Designing a minibinder against an Apea-like HEPN domain protein

The surface this binder covers is mostly helical, with an exposed stretch of aromatic and aliphatic side chains bordered by charged residues and loops. It belongs to an Apea-like HEPN domain-containing protein from a Bacteroidota bacterium, and the chain shown may be just one domain.

Target sequence: MDYNIFIKEWVKRSERKEGEDFIDIGDKFISLWIAFNAWLKSQFGENKYDCDLKNDLISFSPMEDVFNEFKNNNKELDRLRNYKVKNMKFPEDESKKKSYNGSFSLLIEVLYEIRCNLFHGRKDLNSDDQIDKELVELAYKILSPLFKKYLEIYNFNLL

Starting binder, 65 residues: MEISDELIRELARVAFEMGDEDNYFDRFFEEAFENPDKTPSEIFSKFEDEVPEEYADEIKRLLEN

Folding the sequences together gives this model.
């Protein structure tokens, strides 16, 4: 499979919607995640489980270097510090919540948790929709420019 | 044919309910990319045996409507 074309098309699709409601921002993030996961598989291996890809990403210096340039002037990362992201498997357990602390590793952990909560919680969490919407919005607004900047530097032909 | 946002949401929900594995979810889109002339239903038929019957039936109903 030509991962470059696939990734480009799904990133482009993630940018297509202009609405700001939860459904639209959710669709944008899912489309972006499809592209991002395809990149992870092309970079680290097609047959790896989600947790292995996550751990490989956390140790991947080129993306961390882009993040470190990014974090100094990023309002969305600063806002993300103010959220505790629930663990989907133990949503009522406060001790299992994750918070972004400024490190690349915790950013990646939090992004994965937001993705899991989005996939699971779309039907059952109406009372928490505003907080979940804000987290998904932040996740999209952080990951999209971070990933695109990485691609500009290391995979010029994708853009 | 383009895959609808509604189908993407349901595929994501089912993949997560199966236990946090997104292997079929990502492979569905890769298979669709490699087979642009197939319908989403024809693409999903490849993965039907990997998905518990209850969830596969939900997806098939969406593909029919």
């Amino acid at each position: 499979m030509d991962y470059n074309i696939f990734i480009k098309e799904w990133v482009k699709r993630s940018e297509r919607k202009e609405g700001e409601d939860f459904i639209d921002i959710g669709d944008k993030f899912i489309s972006l995640w499809i592209a991002f996961n395809a990149w992870l598989k092309s970079q680290f291996g097609e047959n790896k489980y989600d947790c292995d890809l996550k751990n490989d990403l956390i140790s991947f210096s080129p993306m961390e270097d882009v993040f470190n340039e990014f974090k100094n002037n990023n309002k969305e990362l600063d806002r993300l510090r103010n959220y505790k992201v629930k663990n989907m498997k133990f949503p009522e357990d406060e001790s299992k919540k994750k918070s972004y602390n400024g490190s690349f590793s915790l950013l990646i952990e939090v992004l994965y948790e937001i993705r899991c909560n989005l996939f699971h919680g779309r039907k059952d969490l109406n009372s928490d929709d505003q907080i979940d919407k804000e987290l998904v919005e932040l996740a999209y607004k952080i990951l999209s420019p971070l990933f695109k900047k990485y691609l500009e530097i290391y995979n010029f032909n994708l853009l | 044919m383009e895959i609808s946002d509604e189908l993407i949401r349901e595929l994501a929900r089912v993949a997560f309910e199966m236990g946090d594995e997104d292997n079929y979810f990502d492979r569905f889109f890769e298979e669709a990319f490699e087979n642009p002339d197939k319908t989403p239903s024809e693409i999903f038929s490849k993965f039907e045996d990997e998905v518990p019957e209850e969830y596969a039936d939900e997806i098939k109903r969406l593909l029919e409507n």

All structures here are models, and each effect is calculated from the modelled interface rather than measured.

At the start, the binder's first helix sets D5 and R9 among the target's charged R13, K17 and D27, and rests F16 against target M88, C116, F119 and H120. Its second helix lays F25, F29 and F33 along a strip running from target F119 past I34, W10 and F6 to M1. Changes always refer to binder residues. Each design is compared with the reference, the best design so far, and its changes are kept only if it becomes the new reference.

What happens when the starting binder receives I8T+R9Q+F16E+F33Y?

Prediction: The design comes out far behind, and the binder adopts a different pose. Binder F16 had nestled against target M88, C116, F119 and H120, whereas glutamate finds no lasting partner. Position 8 leaves target W10, position 9 loses its salt bridge to target D27, and position 33 moves from the target's N-terminus to M88 and H120. Putting a charge in a largely nonpolar site is a plausible cause, but no change is isolated.

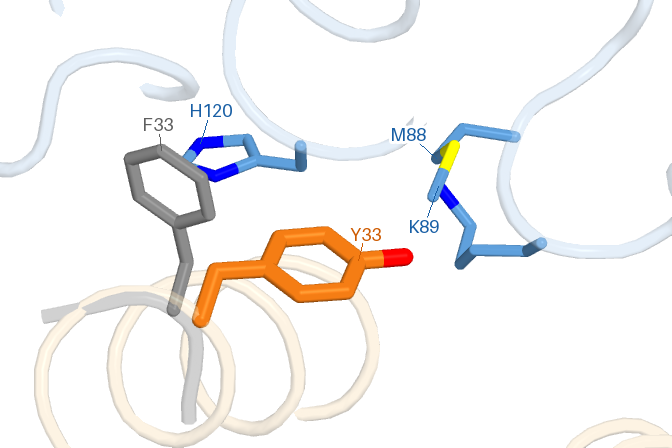
F33Y near target M88, K89 and H120, with the old binder laid onto the new pose; the old side chain is gray, the new one orange and target residues blue. Here and below, any dashes link polar atoms that lie close in one sampled model; the description keeps to bonds found in a majority of the models.

How does the charge reversal E21K fare?

Prediction: The calculation is essentially indifferent. This binder loop residue leans on target Y49 as glutamate and only grazes it as lysine. Neither forms a salt bridge with the target, which may explain why the sign of the charge matters little.

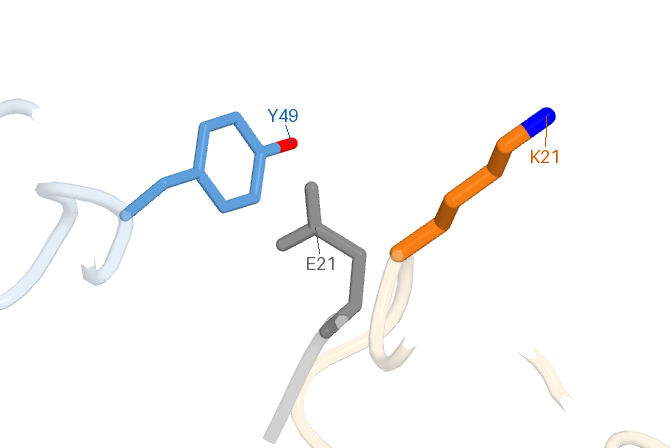
E21K beside target Y49.

What does F25Q do in the second helix?

Prediction: It is predicted to destabilize the complex. The binder's phenylalanine spans target I34 and F119, while glutamine retains only I34. A polar amide is probably a poor substitute between these hydrophobic side chains. Farther away, binder E2 loses its salt bridges to target R13 and R16.

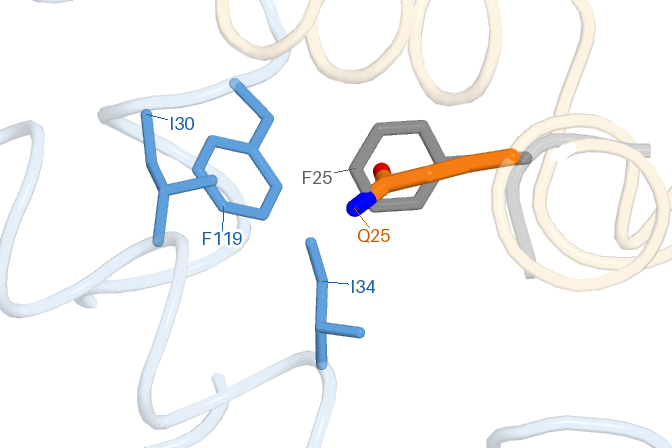
F25Q with target I30, I34 and F119.

And E34K, farther along that helix?

Prediction: Computed affinity stays about level. Both side chains rest against target M1, a contact that the hydrocarbon stem of either could supply. Binder E2 loses its salt bridge to target R13 with little apparent cost.

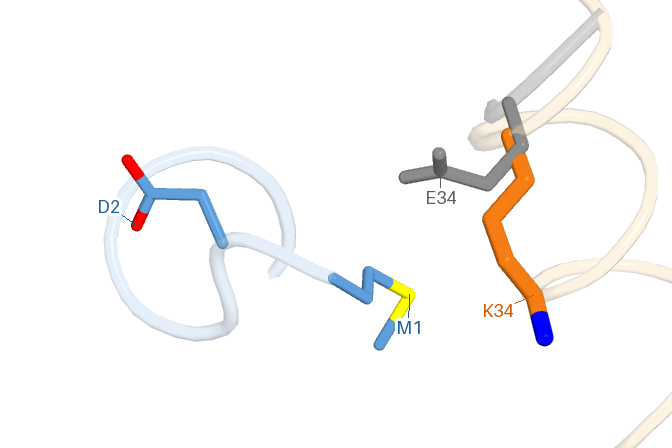
E34K next to target M1 and D2.

Where does S4A+I8A+D20S+F33Y lead?

Prediction: It is strongly disfavored by the calculation, and the binder cannot be placed reliably. In the reference, binder S4 and D20 only skim the target, but I8 lies against target W10 and F33 against target M1, I5 and F6. Shrinking I8 or adding a hydroxyl to F33 could disturb this nonpolar packing, though their effects cannot be separated.

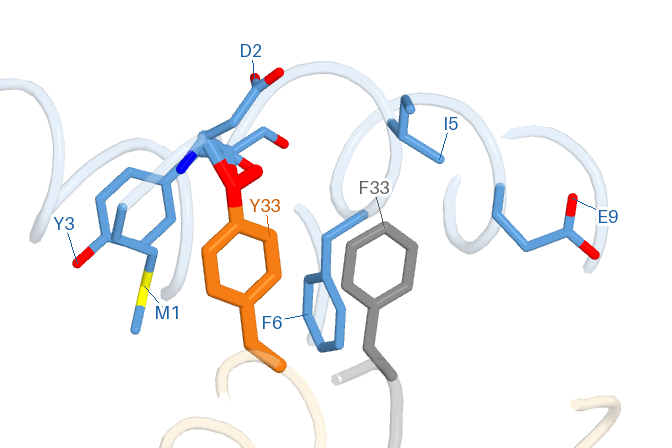
F33Y with target M1, D2, Y3, I5, F6 and E9.

What comes of lengthening an amide side chain by one carbon with N23Q?

Prediction: This design comes out ahead and becomes the reference, so Q23 is carried forward. The asparagine, early in the binder's second helix, has no consistent target contact, while glutamine just reaches target K48 and Y49. Extra reach may help, as may glutamine's greater preference for helices, but such light contacts do not fully explain the gain.

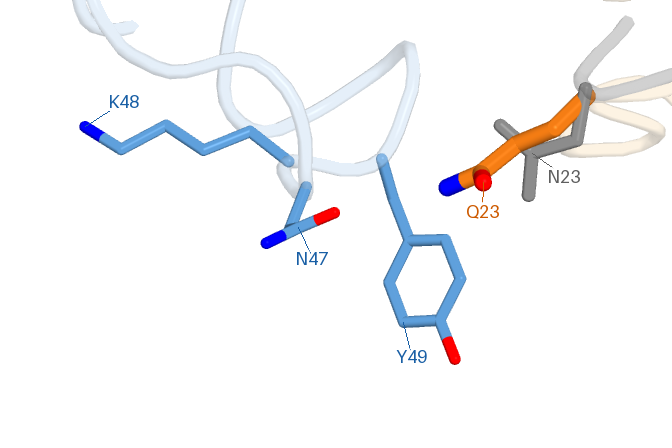
N23Q near target N47, K48 and Y49.

How does this reference respond to R9L+E21F+E30Q+F33D?

Prediction: The combination is computed to be very unfavorable, with no dependable binding arrangement. It removes the charges behind the salt bridges from binder R9 to target D27 and from binder E30 to target K41. It also puts aspartate where a ring met target M1, I5 and F6. Any of these could contribute, as could the change at the lightly engaged position 21.

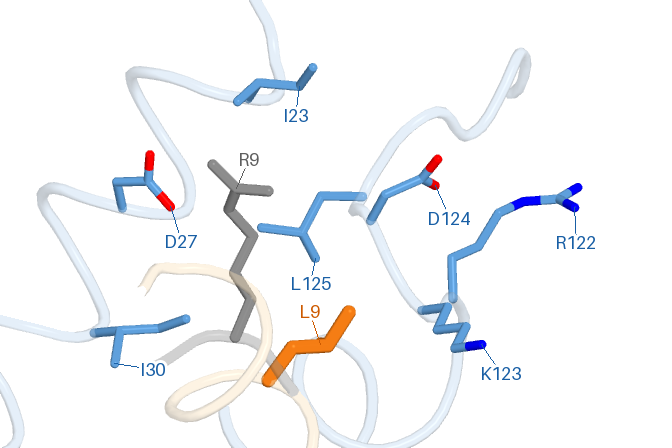
R9L, with the variant laid onto the earlier design's pose, among target I23, D27, I30 and R122 through L125.

What is the effect of F33L alone?

Prediction: Predicted affinity is much lower. Leucine still meets target M1 and F6, but trades I5 for Y3, and the whole binder shifts. Binder A12 comes away from target F119, and binder E2 loses its salt bridges to target R13 and R16. Hydrophobicity alone seems insufficient here, and the ring's size and flat shape may help seat the binder.

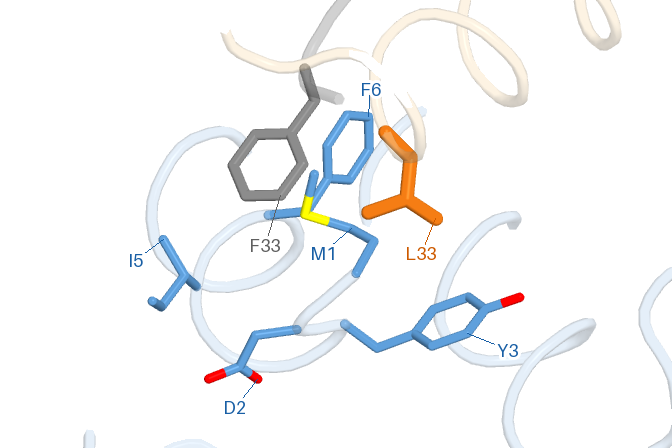
F33L with target M1, D2, Y3, I5 and F6.

What about the same substitution one turn earlier, F29L?

Prediction: The design roughly ties with the reference, which keeps F29. Leucine holds on to target F6 and I34 while giving up W10. This suggests that a smaller nonpolar side chain can supply the packing that matters at this position.

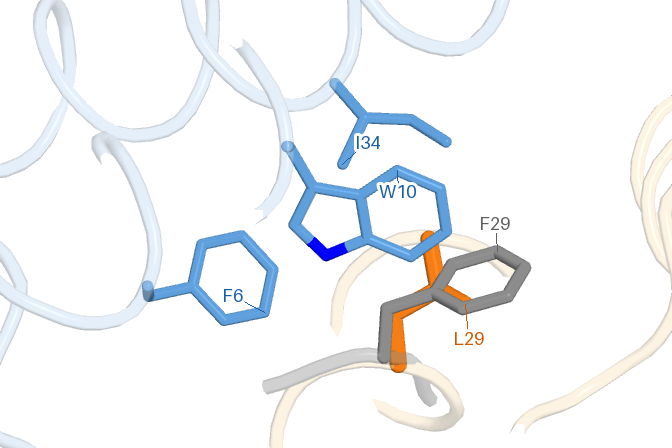
F29L with target F6, W10 and I34.

How does methionine perform in F25M?

Prediction: It falls far behind in the calculation. Methionine touches target I34 and F119 just as phenylalanine does, so the contacts do not account for the drop. Since glutamine also loses ground here, a reasonable inference is that the site prefers a rigid ring to a flexible chain, whether polar or not.

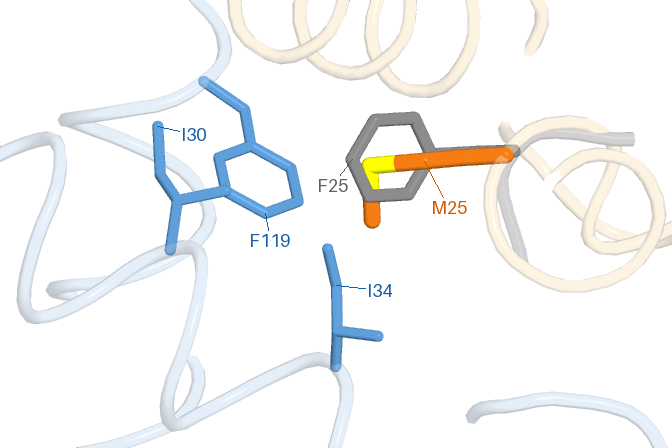
F25M with target I30, I34 and F119.

What follows from S4G+I8L+E10A+E34R?

Prediction: These changes are predicted to destabilize the complex severely, leaving its geometry uncertain. Binder S4 had brushed target R13, E10 had no regular partner, and E34 lay against target M1, where lysine was tolerated. Leucine may fit target W10 differently from I8, and glycine may loosen the start of the first helix, but neither is tested alone.

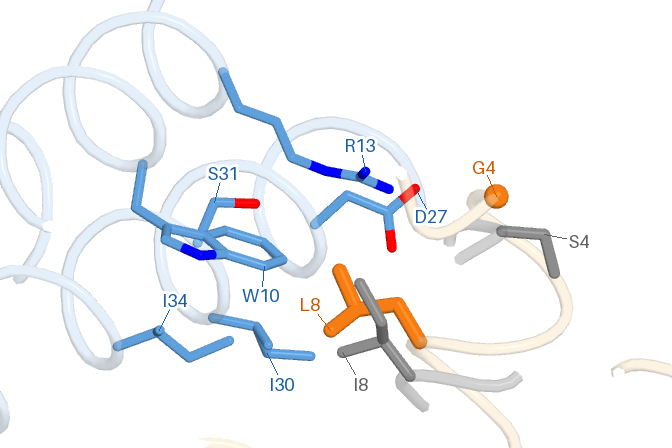
I8L and S4G with target W10, R13, D27, I30, S31 and I34.

What does the calculation make of Q23G+Y24F+R27K+P40L?

Prediction: It finds little difference, and the reference stands. Binder positions 24 and 40 stay clear of the target, position 27 loses a faint contact with target K41, and G23 grazes target R115 instead of K48 and Y49. The pose shifts, and binder D5 takes over a salt bridge to target R16 and a backbone hydrogen bond to target R13 from binder E2 and I3. That exchange may offset the losses, and glutamine at 23 appears dispensable in this setting.

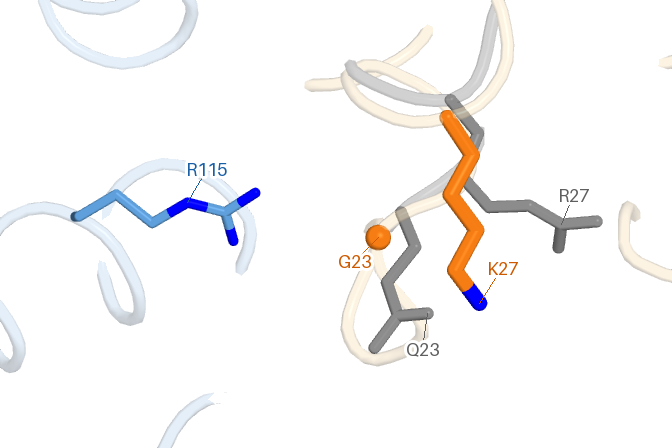
Q23G and R27K near target R115, with the old binder laid onto the new pose.

How does D5P+F16L+F29L+F33L turn out?

Prediction: It is heavily disfavored, and no trustworthy pose emerges. F33L was very costly alone and could be enough to explain this, whereas F29L was tolerated. Proline also removes the charge that paired binder D5 with target R13 and K17, and leucine replaces the ring beside target F119 and H120. Their separate costs are unknown.

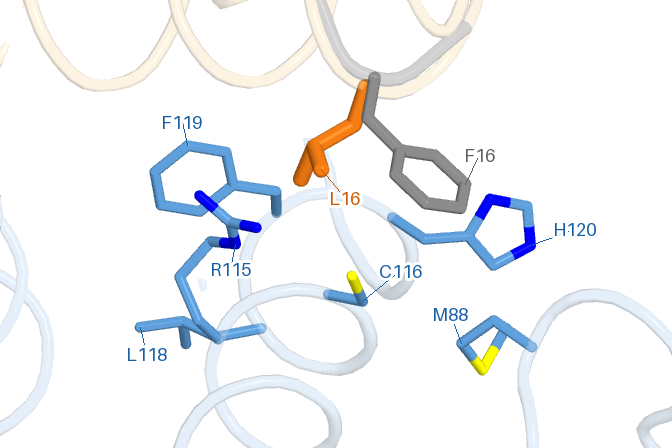
F16L, with the variant laid onto the earlier design's pose, near target M88, R115, C116, L118, F119 and H120.

What happens with I3D+D5R+R13F+Q23N?

Prediction: Computed affinity drops sharply, and the binder's position is unresolved. D5R puts a positive charge where aspartate paired with target R13 and K17, so repulsion is a likely contributor. The design also alters binder I3, which made a backbone hydrogen bond to target R13, and undoes the earlier N23Q. Removing the binder's own R13 from the vicinity of the like-charged target K123 does not rescue the combination.

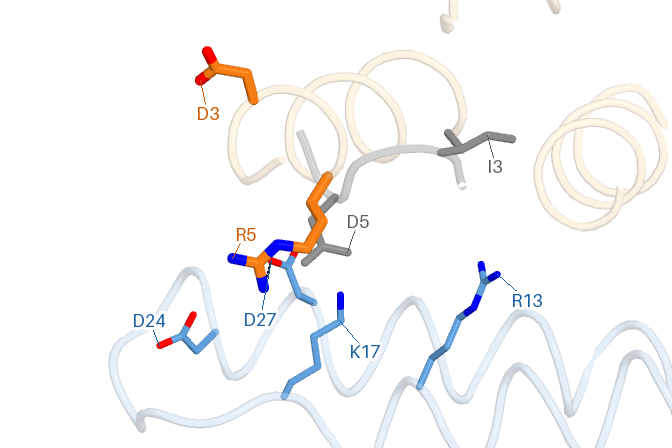
D5R and I3D with target R13, K17, D24 and D27.

How does R9K, which keeps the positive charge, compare?

Prediction: It comes out behind. Binder R9 pairs with target D27 and lies against L125, while lysine pairs with target D24 and D27 but leaves L125. Binder D5 switches from target K17 to R16, and binder E2 loses its salt bridges. Arginine's longer, flat-ended side chain may suit this network better, despite the new ion pair that lysine makes.

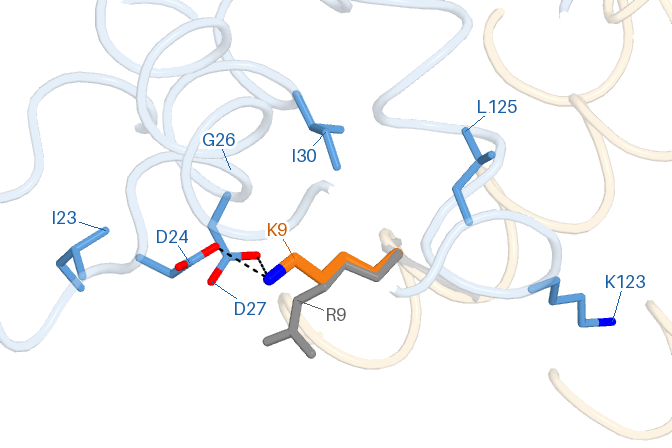
R9K among target I23, D24, G26, D27, I30, K123 and L125.

What does adding a hydroxyl through F29Y do?

Prediction: The change is computed to be unfavorable. Tyrosine keeps the contacts with target F6, W10 and I34, but binder E2 loses its salt bridges and binder D22 ends up near the like-charged target D50. Given that leucine is tolerated, the difficulty may be fitting a polar group or extra length into this nonpolar site.

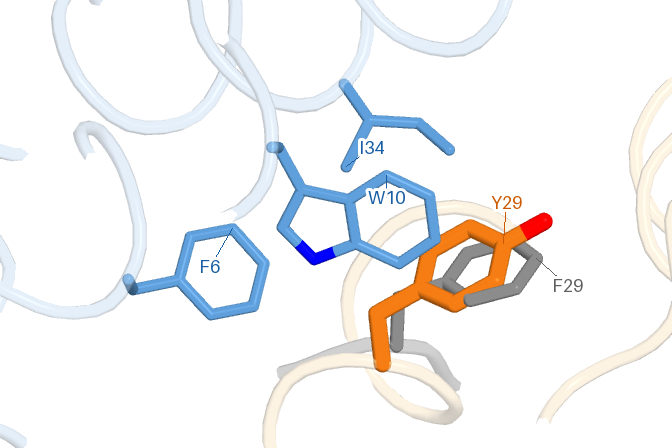
F29Y with target F6, W10 and I34.

What results from D20P+E21K+D26M+E30F?

Prediction: The set is predicted to stabilize the complex, and all of it passes into the new reference. Binder D26 had hydrogen-bonded to target N37, whereas methionine lies across target F6, I34, N37, A38 and K41. Binder F30 gives up glutamate's salt bridge to target K41, but still touches M1, F6 and K41 and adds Y3 and A38. In the binder's loop, P20 skims target Y49 and D50 and K21 settles against Y49, while nearby Q23 gains a hydrogen bond to the backbone of target N47.

Broader hydrophobic coverage probably outweighs the lost polar bonds, and removing acidic residues near target D50 may help. No single change can take the credit, and E21K alone made little difference earlier.

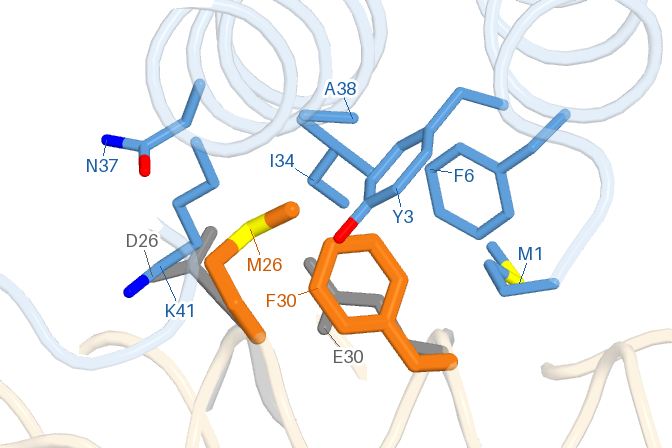
E30F and D26M with target M1, Y3, F6, I34, N37, A38 and K41.

How does that reference take E2A+Q23Y+F30Y+F33Q?

Prediction: The design is strongly disfavored, and its pose shifts. Binder A2 loses the salt bridge to target R16, and Y23 lacks the hydrogen bond to target N47. Binder Y30 no longer reaches target Y3, A38 or K41, while Q33 leaves target M1 and I5 and hydrogen-bonds to W10. Making these ring positions more polar plausibly weakens the packing, though the blame cannot be apportioned.

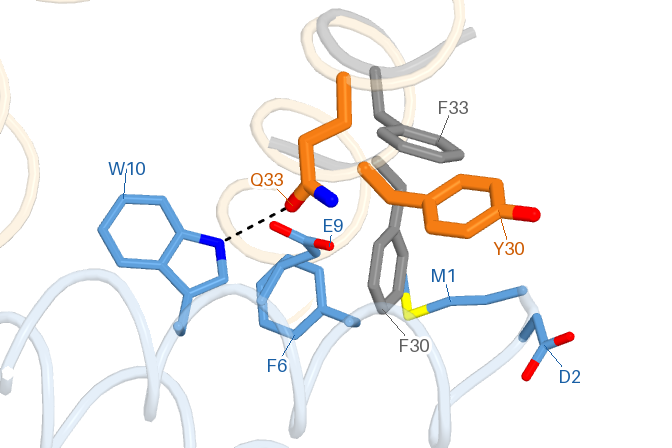
F30Y and F33Q near target M1, D2, F6, E9 and W10, with the old binder laid onto the new pose.

The best design overall is the starting binder with D20P+E21K+N23Q+D26M+E30F. It comes out far ahead of the start in the prediction, and its interface is modelled with confidence.

Final sequence: MEISDELIRELARVAFEMGPKDQYFMRFFFEAFENPDKTPSEIFSKFEDEVPEEYADEIKRLLEN

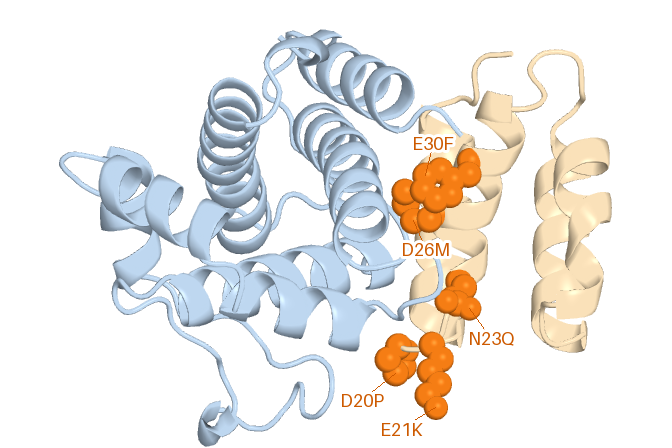
The whole final complex, with the target pale blue, the binder pale orange and side chains that differ from the start as orange spheres.

For this target, the predictions favor a continuous hydrophobic face on the binder's second helix. They prefer phenylalanine at 25, against target I34 and F119, and at 33, against target M1, I5 and F6. Position 29 accepts phenylalanine or leucine. M26 and F30 extend the face toward target Y3 and A38, although they are favored only as part of a group. Binder I8, by target W10, and F16, by target F119 and H120, also belong to the modelled interface, but neither is changed alone.

Around that face, the predictions favor arginine over lysine at binder position 9, opposite target D27, and glutamine over asparagine at 23, near target N47 through Y49. They are consistent with keeping an acidic residue at 5, facing target R13 and K17. Positions 21 and 34 tolerate either charge. The calculations advise against flexible chains at 25, tyrosine at 29 and leucine at 33, even when the replacement touches much the same target residues.